# Fitting a nanobody to a DUF3368 domain

How can a binder cover exposed hydrocarbon while accommodating the charges around it? This site on a DUF3368 domain-containing protein from Cyanophyceae combines helical leucines and valine with lysines, arginines and acidic residues.

Target sequence: MIVISDTSAITNLASINKLALLPLLYQQVIIPEAVYRELVDIEPPVPGSAEVQAASWLEVKLITNREVVERLQTEVRLDPGESEAIALVLELGADLLLIDERRGRAEADRLGIKITGLLGILVEAKR

Starting nanobody: QVQLVETGGGLVQAGGSLRLSCAASGNNFSLYAVGWFRQAPGKQRELVAAILSTGDTAYADSVKGRFTISRDNTKGSVYLQMNSLKPEDTAVYYCAATPTRGARLYDPYWGRGTQVTVSS

Predicted starting complex, target first:
């Protein structure tokens, strides 16, 4: 199972101290470099910044297909993290995208990408 | 279909309190996970508090100790009690709900939002 995350799902889980649910449910989570930068290179630090830097269950991957990323940023007007996350799903054939941002969720859904967000993760964790 | 209506927003001075309500139509609202989210102008929508069908709650660190989420399954309502309000709590507050099971798990129902403004 290949699971990719956008920034929003990570920051929301971290802000409620439930980031550990990600390795519990999915074992490994992949993020694009833009998402990693949004989590760790922002001042003041966002929720989850320290945890992400220490997480053995998190893998950072680079996007190779920049044309898809550029189209999502310019035509759909998604931010870099959302754009790279969606592009990475398409490159890797990922099974699930973790995303809470409304515009990014709408675009992922239009592309046929299976998505979930904070409420879905919390519900799944309690099963 | 589930429709969510938020009420209880308004203008309040710093240090004050408000109670938001999220009312829902439909069967089995007691089986839904419900979250309160907020969005300030120019910022991303962020989670404030969530309550699961089991009664388990979660809070963002920024509101922990000041806000309390609760539900009344007989009325089909979820509440957010907001105490010790700060100007940085100013935002549109949205209720979101997703069933414990079913096709809507990945795309929760959203309310229209209610404005909360905290003056200094």
């Amino acid at each position: 199972m290949i699971v990719i995350s956008d920034t929003s799902a990570i920051t929301n889980l971290a802000s409620i101290n439930k980031l550990a649910l990600l390795p519990l449910l999915y074992q490994q989570v992949i993020i694009p470099e833009a998402v990693y930068r949004e989590l760790v290179d922002i001042e003041p630090p966002v929720p989850g910044s320290a945890e992400v830097q220490a997480a053995s269950w998190l893998e950072v991957k680079l996007i190779t297909n920049r044309e898809v990323v550029e189209r999502l940023q310019t035509e759909v007007r998604l931010d870099p993290g959302e754009s790279e996350a969606i592009a990475l799903v398409l490159e890797l054939g990922a099974d699930l995208l973790l995303i809470d941002e409304r515009r990014g969720r709408a675009e992922a859904d239009r592309l046929g990408i299976k998505i979930t967000g904070l409420l879905g993760i919390l519900v799944e964790a309690k099963r | 279909q589930v429709q969510l209506v938020e009420t209880g927003g308004g203008l309040v001075q710093a240090g004050g309190s408000l109670r938001l309500s999220c009312a829902a139509s439909g069967n089995n609202f007691s089986l839904y996970a419900v979250g309160w989210f907020r969005q300030a102008p120019g910022k991303q929508r962020e989670l404030v508090a969530a309550i699961l069908s089991t009664g388990d709650t979660a809070y963002a660190d920024s509101v922990k100790g000041r806000f309390t989420i609760s539900r009344d399954n007989t009325k089909g309502s979820v509440y957010l009690q907001m105490n010790s309000l700060k100007p940085e709590d100013t935002a549109v507050y949205y209720c979101a709900a997703t069933p414990t099971r079913g096709a809507r798990l990945y795309d929760p129902y959203w309310g229209r939002g209610t404005q909360v403004t905290v003056s200094s």

Nothing here is measured: both structures and outcomes are computed predictions. Numbering is sequential along each chain, without an antibody numbering scheme. Every substitution is in the nanobody, and each variant is compared with the template, the best design so far.

## Ala33Ile

Does isoleucine in place of Ala33 weaken binding?

Prediction: Yes, greatly. This CDR1 alanine grazes target Leu119 and Val123. The variant cannot be placed reliably, perhaps because isoleucine crowds them.

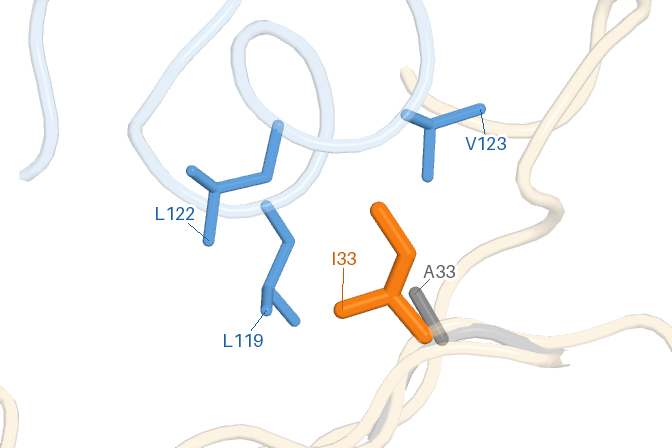
Ala33Ile overlaid on the template's pose near target Leu119, Leu122 and Val123, with the old side chain gray, the new orange and target residues blue. In every panel, a dashed line is a polar contact in that particular model; some don't hold up in repeat predictions, and the text doesn't count them.

## Asp107Tyr

Assess whether tyrosine in place of Asp107 damages binding.

Prediction: It does, severely. The CDR3 aspartate forms a salt bridge with target Arg105, which bulky, neutral tyrosine cannot reproduce. No dependable pose emerges.

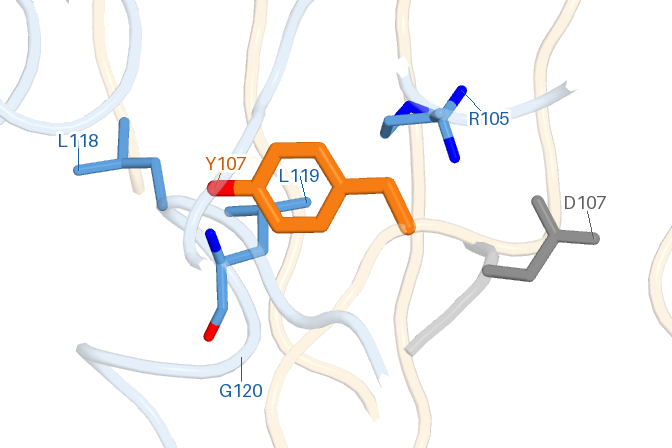
Asp107Tyr overlaid on the template's pose near target Arg105 and Leu119.

## Tyr106Glu

Up, down or flat: how does glutamate in place of Tyr106 affect binding?

Prediction: Down. The CDR3 tyrosine rests against target Lys114. Glutamate offers a complementary charge, yet the pose becomes uncertain, possibly through losing the ring's broad surface.

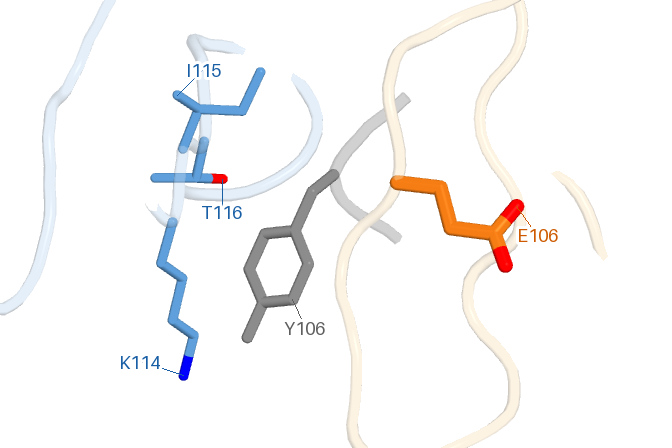
Tyr106Glu with target Lys114, Ile115 and Thr116.

## Thr54Asp

Would aspartate in place of Thr54 strengthen the grip?

Prediction: Yes, greatly. The CDR2 threonine makes no consistent contact, whereas aspartate forms a salt bridge with target Lys126, the likely source of the gain. This variant becomes the template.

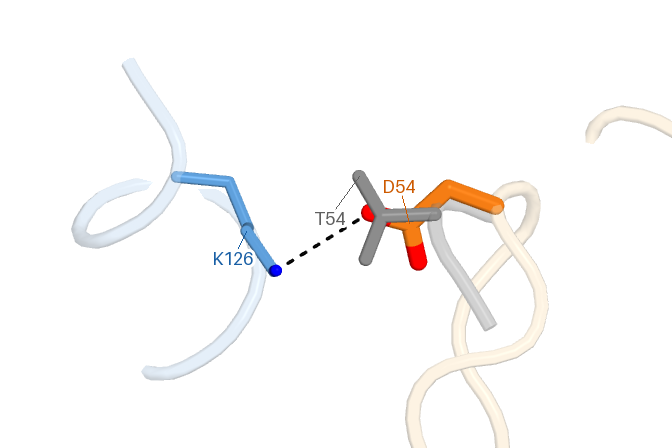
Thr54Asp with target Lys126.

## Thr98Val and Pro108Leu

Is the nanobody a worse binder with valine in place of Thr98 and leucine in place of Pro108?

Prediction: Yes, much worse. In CDR3, valine keeps threonine's contact with target Leu119, and leucine leans on target Arg105, which proline only brushes. Thr100 gains contact with target Val123, but Asp107 loses its salt bridge. Either substitution could be responsible.

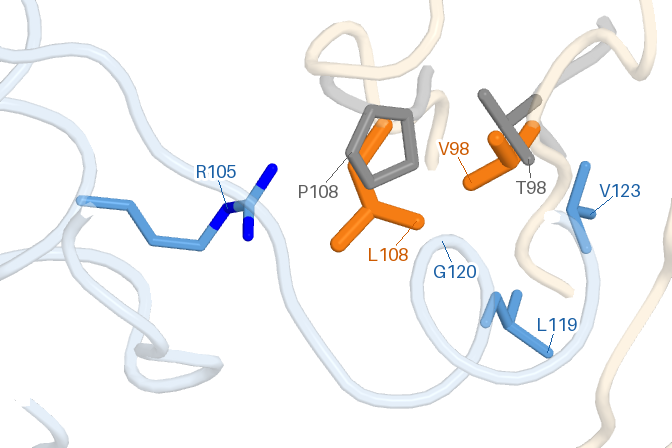
Thr98Val and Pro108Leu with target Arg105, Leu119 and Val123.

## Thr98Val

Does valine in place of Thr98 weaken binding on its own?

Prediction: Yes, though less than the pair. Contact with target Leu119 persists, while target Val123 exchanges the binder's Leu105 for Thr100. Valine resembles threonine in shape, so the missing hydroxyl may matter to the loop's conformation.

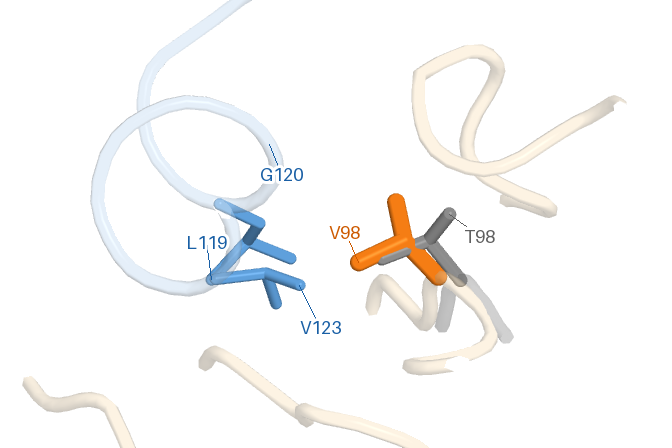
Thr98Val with target Leu119, Gly120 and Val123.

## Thr98Asn and Tyr106Arg

Assess whether asparagine in place of Thr98 and arginine in place of Tyr106 damage binding.

Prediction: They do. Asparagine still meets target Leu119. Arginine retains the template tyrosine's contact with target Thr116 and backbone hydrogen bond to target Arg105, but loses its hydrogen bond to target Glu124. The substitutions' effects cannot be separated.

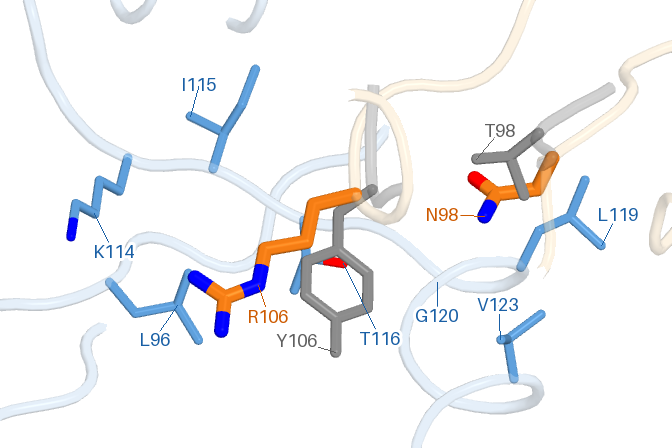
Thr98Asn and Tyr106Arg with target Thr116 and Leu119.

## Ala33Leu and Asp54Tyr

Up, down or flat: how do leucine in place of Ala33 and tyrosine in place of Asp54 affect binding?

Prediction: Sharply down. No reliable pose is found. Leucine adds bulk near target Leu119 and Val123, and tyrosine removes a charge that pairs with target Lys126; either could hurt.

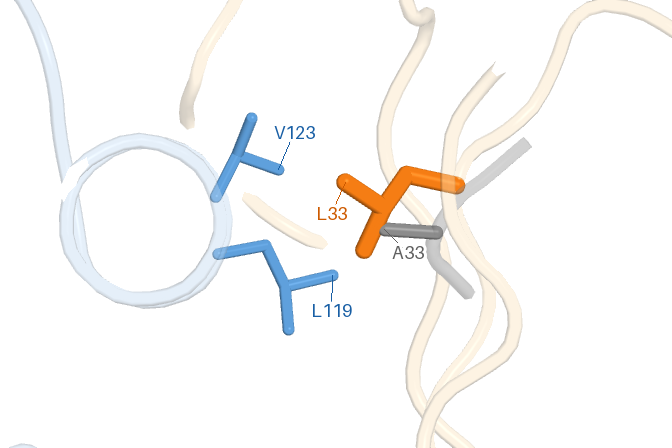
Ala33Leu with target Leu119 and Val123.

## Arg101Tyr

Would tyrosine in place of Arg101 strengthen the grip?

Prediction: No, binding stays roughly where it is. Neither side chain at this CDR3 position steadily touches the target, which probably explains the tolerance. The template keeps arginine.

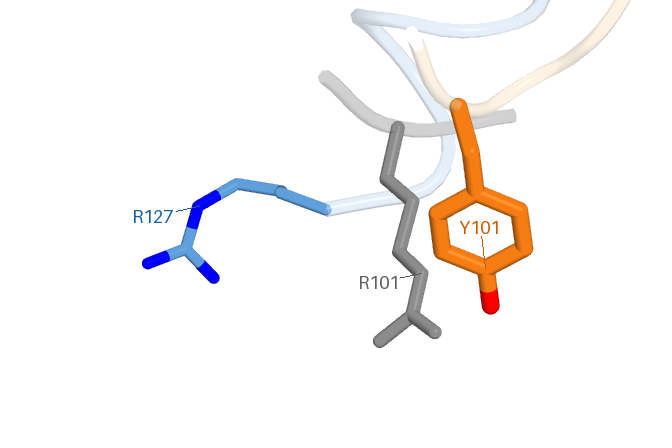
Arg101Tyr with target Arg127.

## Asp54Ile and Tyr59His

Is the nanobody a worse binder with isoleucine in place of Asp54 and histidine in place of Tyr59?

Prediction: Yes, much worse. In CDR2, histidine skims target Ser15 and Ile16 as tyrosine does, while isoleucine forfeits the salt bridge to target Lys126, the likelier cause. The binder's Leu105 also leaves target Val123, and Tyr106 loses its backbone hydrogen bond.

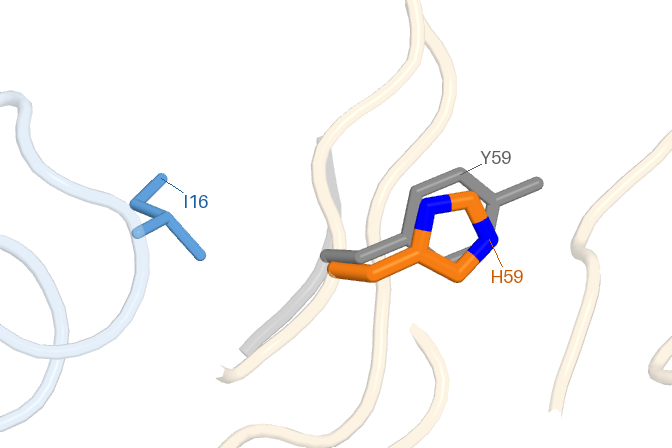
Tyr59His with target Ile16.

## Asp54Lys and Thr100Val

Do lysine in place of Asp54 and valine in place of Thr100 weaken binding?

Prediction: Yes, greatly. Valine in CDR3, like threonine, only grazes target Val123 and Arg127. Lysine loses the salt bridge and may be repelled by target Lys126, making it the stronger suspect.

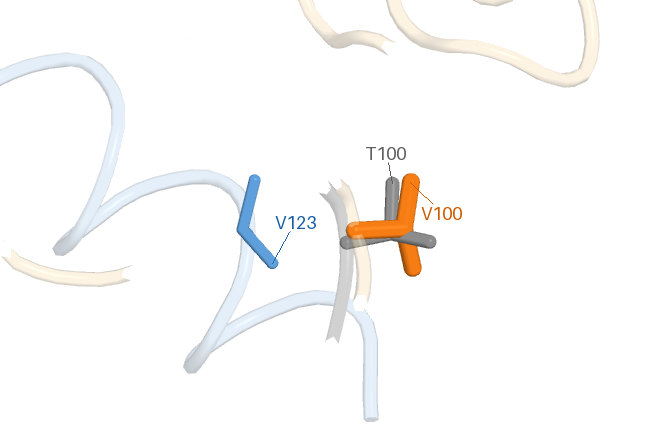
Thr100Val with target Val123.

## Gly35Tyr

Assess whether tyrosine in place of Gly35 damages binding.

Prediction: It does, severely. This CDR1 glycine lightly touches target Leu119. The variant has no trustworthy pose, suggesting little room for a side chain.

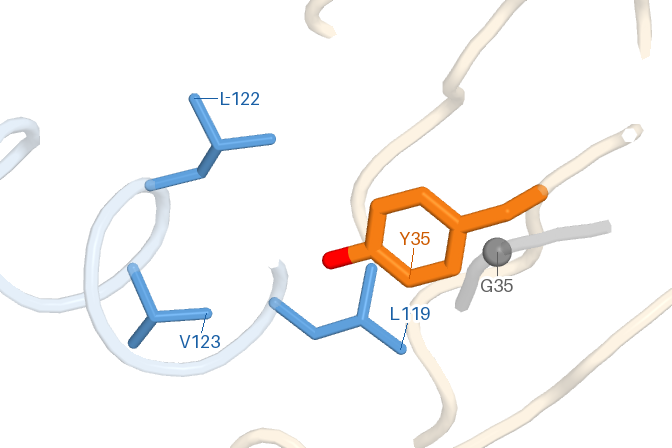
Gly35Tyr with target Leu119, Leu122 and Val123.

## Asp107Gly

Up, down or flat: how does glycine in place of Asp107 affect binding?

Prediction: Down. The salt bridge to target Arg105 disappears, and Tyr106 loses its hold on target Arg105 and Thr116, perhaps because glycine loosens the loop. New Thr100 contacts with target Val123 and Arg127 apparently do not compensate.

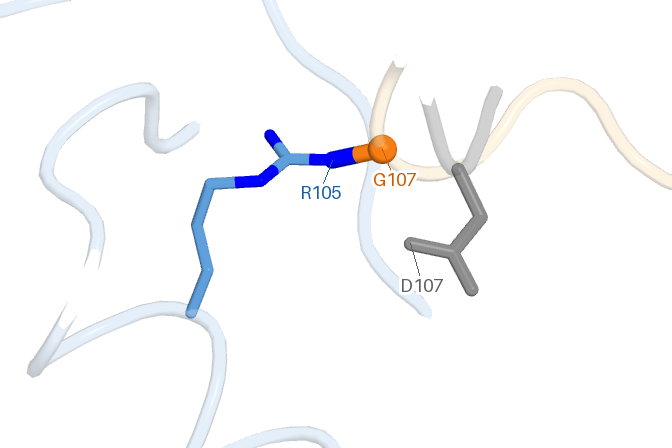
Asp107Gly with target Arg105.

## Val34Thr and Pro108Leu

Would threonine in place of Val34 and leucine in place of Pro108 strengthen the grip?

Prediction: Yes. Threonine in CDR1, like valine, just brushes target Leu119, while leucine lies against target Arg105, whose hydrocarbon stem suits it. Thr100 gains contact with target Val123 and a backbone hydrogen bond to target Arg127. Binder Leu105 leaves Val123, and Asp107 loses its salt bridge, so that bridge appears dispensable here.

Leu108 also occurs in an earlier, weaker variant, and neither substitution is tested alone, so credit belongs to the pair. Both join Asp54 in the template.

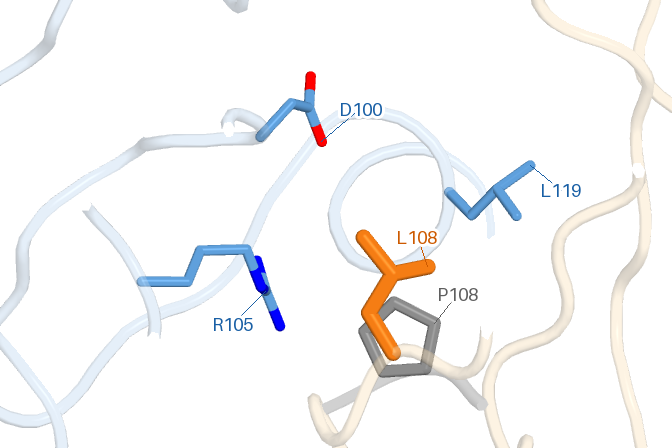
Pro108Leu with target Asp100, Arg105 and Leu119.

## Tyr32Leu and Thr98Val

Is the nanobody a worse binder with leucine in place of Tyr32 and valine in place of Thr98?

Prediction: Yes, much worse. Leucine in CDR1 reaches target Val123, where tyrosine makes no steady contact, and valine stays against target Leu119. Thr100, however, loses its hold on target Val123 and Arg127, perhaps displaced.

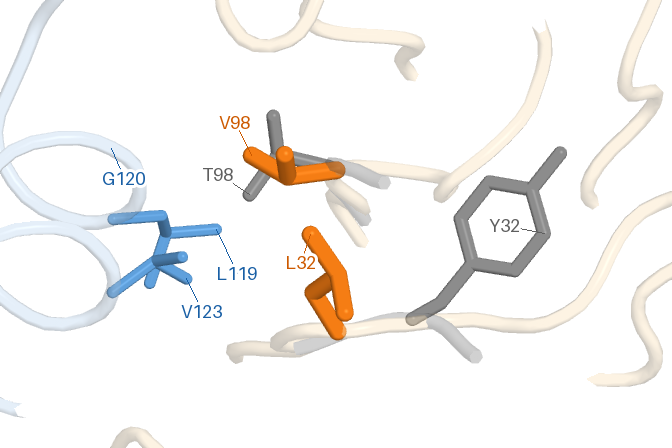
Tyr32Leu and Thr98Val with target Leu119, Gly120 and Val123.

## Gly35Asp and Leu108Phe

Do aspartate in place of Gly35 and phenylalanine in place of Leu108 weaken binding?

Prediction: Yes, greatly. The pose becomes uncertain. Aspartate may force a charge against target Leu119, or phenylalanine may crowd target Arg105.

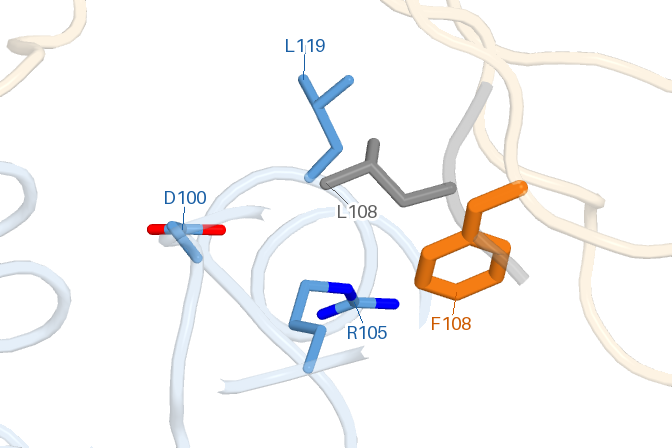
Leu108Phe overlaid on the template's pose near target Asp100, Arg105 and Leu119.

## Thr100Ser and Tyr106Phe

Assess whether serine in place of Thr100 and phenylalanine in place of Tyr106 damage binding.

Prediction: They don't; binding is about the same. Serine only skims target Val123 and loses the bond to target Arg127. Phenylalanine gives up tyrosine's contacts with target Arg105, Lys114, Thr116 and Glu124, merely grazing target Asp109. The contacts do not explain this tolerance, and the template is kept.

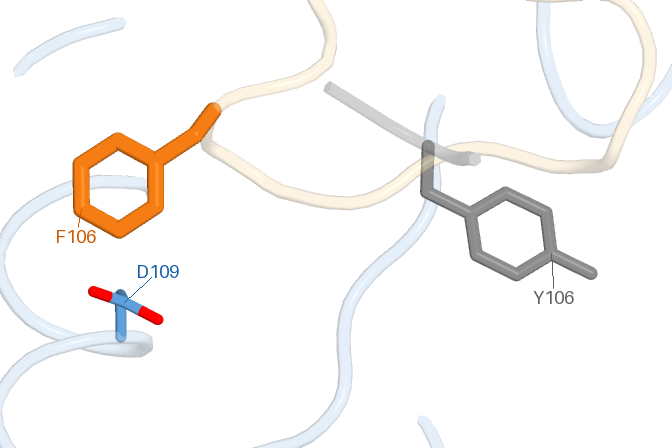
Tyr106Phe near target Asp109, with the template overlaid on the variant's pose.

## Ala58Glu and Thr98Val

Up, down or flat: how do glutamate in place of Ala58 and valine in place of Thr98 affect binding?

Prediction: Sharply down. Glutamate in CDR2 keeps alanine's contact with target Ile16 and adds a salt bridge to target Lys18. Valine still meets target Leu119, but Thr100 loses its bond to target Arg127. Since valine is unfavorable alone in an earlier template, glutamate's own effect remains unknown.

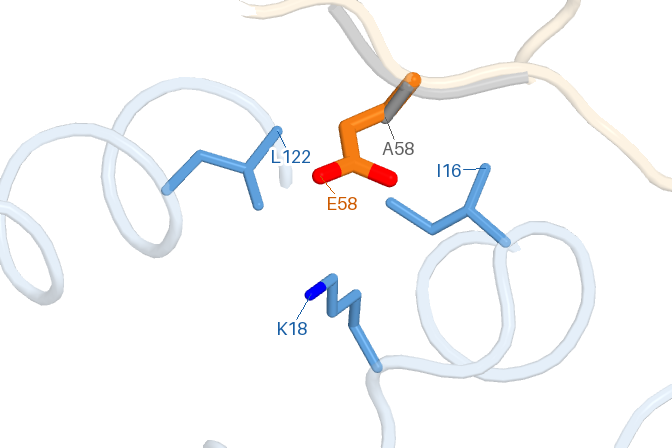
Ala58Glu with target Ile16, Lys18 and Leu122.

## What this target wants

The best design carries Thr34, Asp54 and Leu108. It is predicted to bind far better than the starting nanobody, with a confidently modelled interface.

Final nanobody: QVQLVETGGGLVQAGGSLRLSCAASGNNFSLYATGWFRQAPGKQRELVAAILSDGDTAYADSVKGRFTISRDNTKGSVYLQMNSLKPEDTAVYYCAATPTRGARLYDLYWGRGTQVTVSS

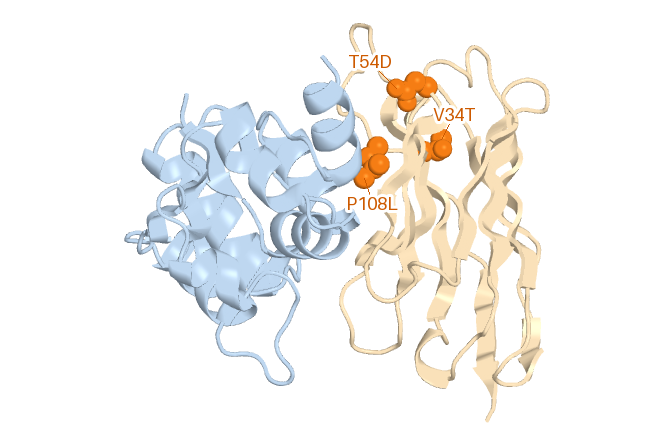
The final complex, with the target pale blue, the nanobody pale orange and side chains differing from the start as orange spheres.

The predictions favor acidic side chains facing target Lys126: Asp54 is the clearest gain, alongside Asp56. Binder Phe37, Leu47 and Ala58 supply nonpolar cover for target Leu119, Leu118 and Ile16, while Asp61 hydrogen-bonds to target Ser15 and Asn17, although these positions are never varied alone.

In CDR3, the predictions favor threonine at 98 against target Leu119, an aromatic ring at 106, aspartate at 107, and Leu108 against target Arg105 when paired with Thr34. They disfavor enlarging Ala33 or Gly35, removing the charge at 54, and replacing Thr98 with valine, even when an accompanying substitution adds an attractive contact.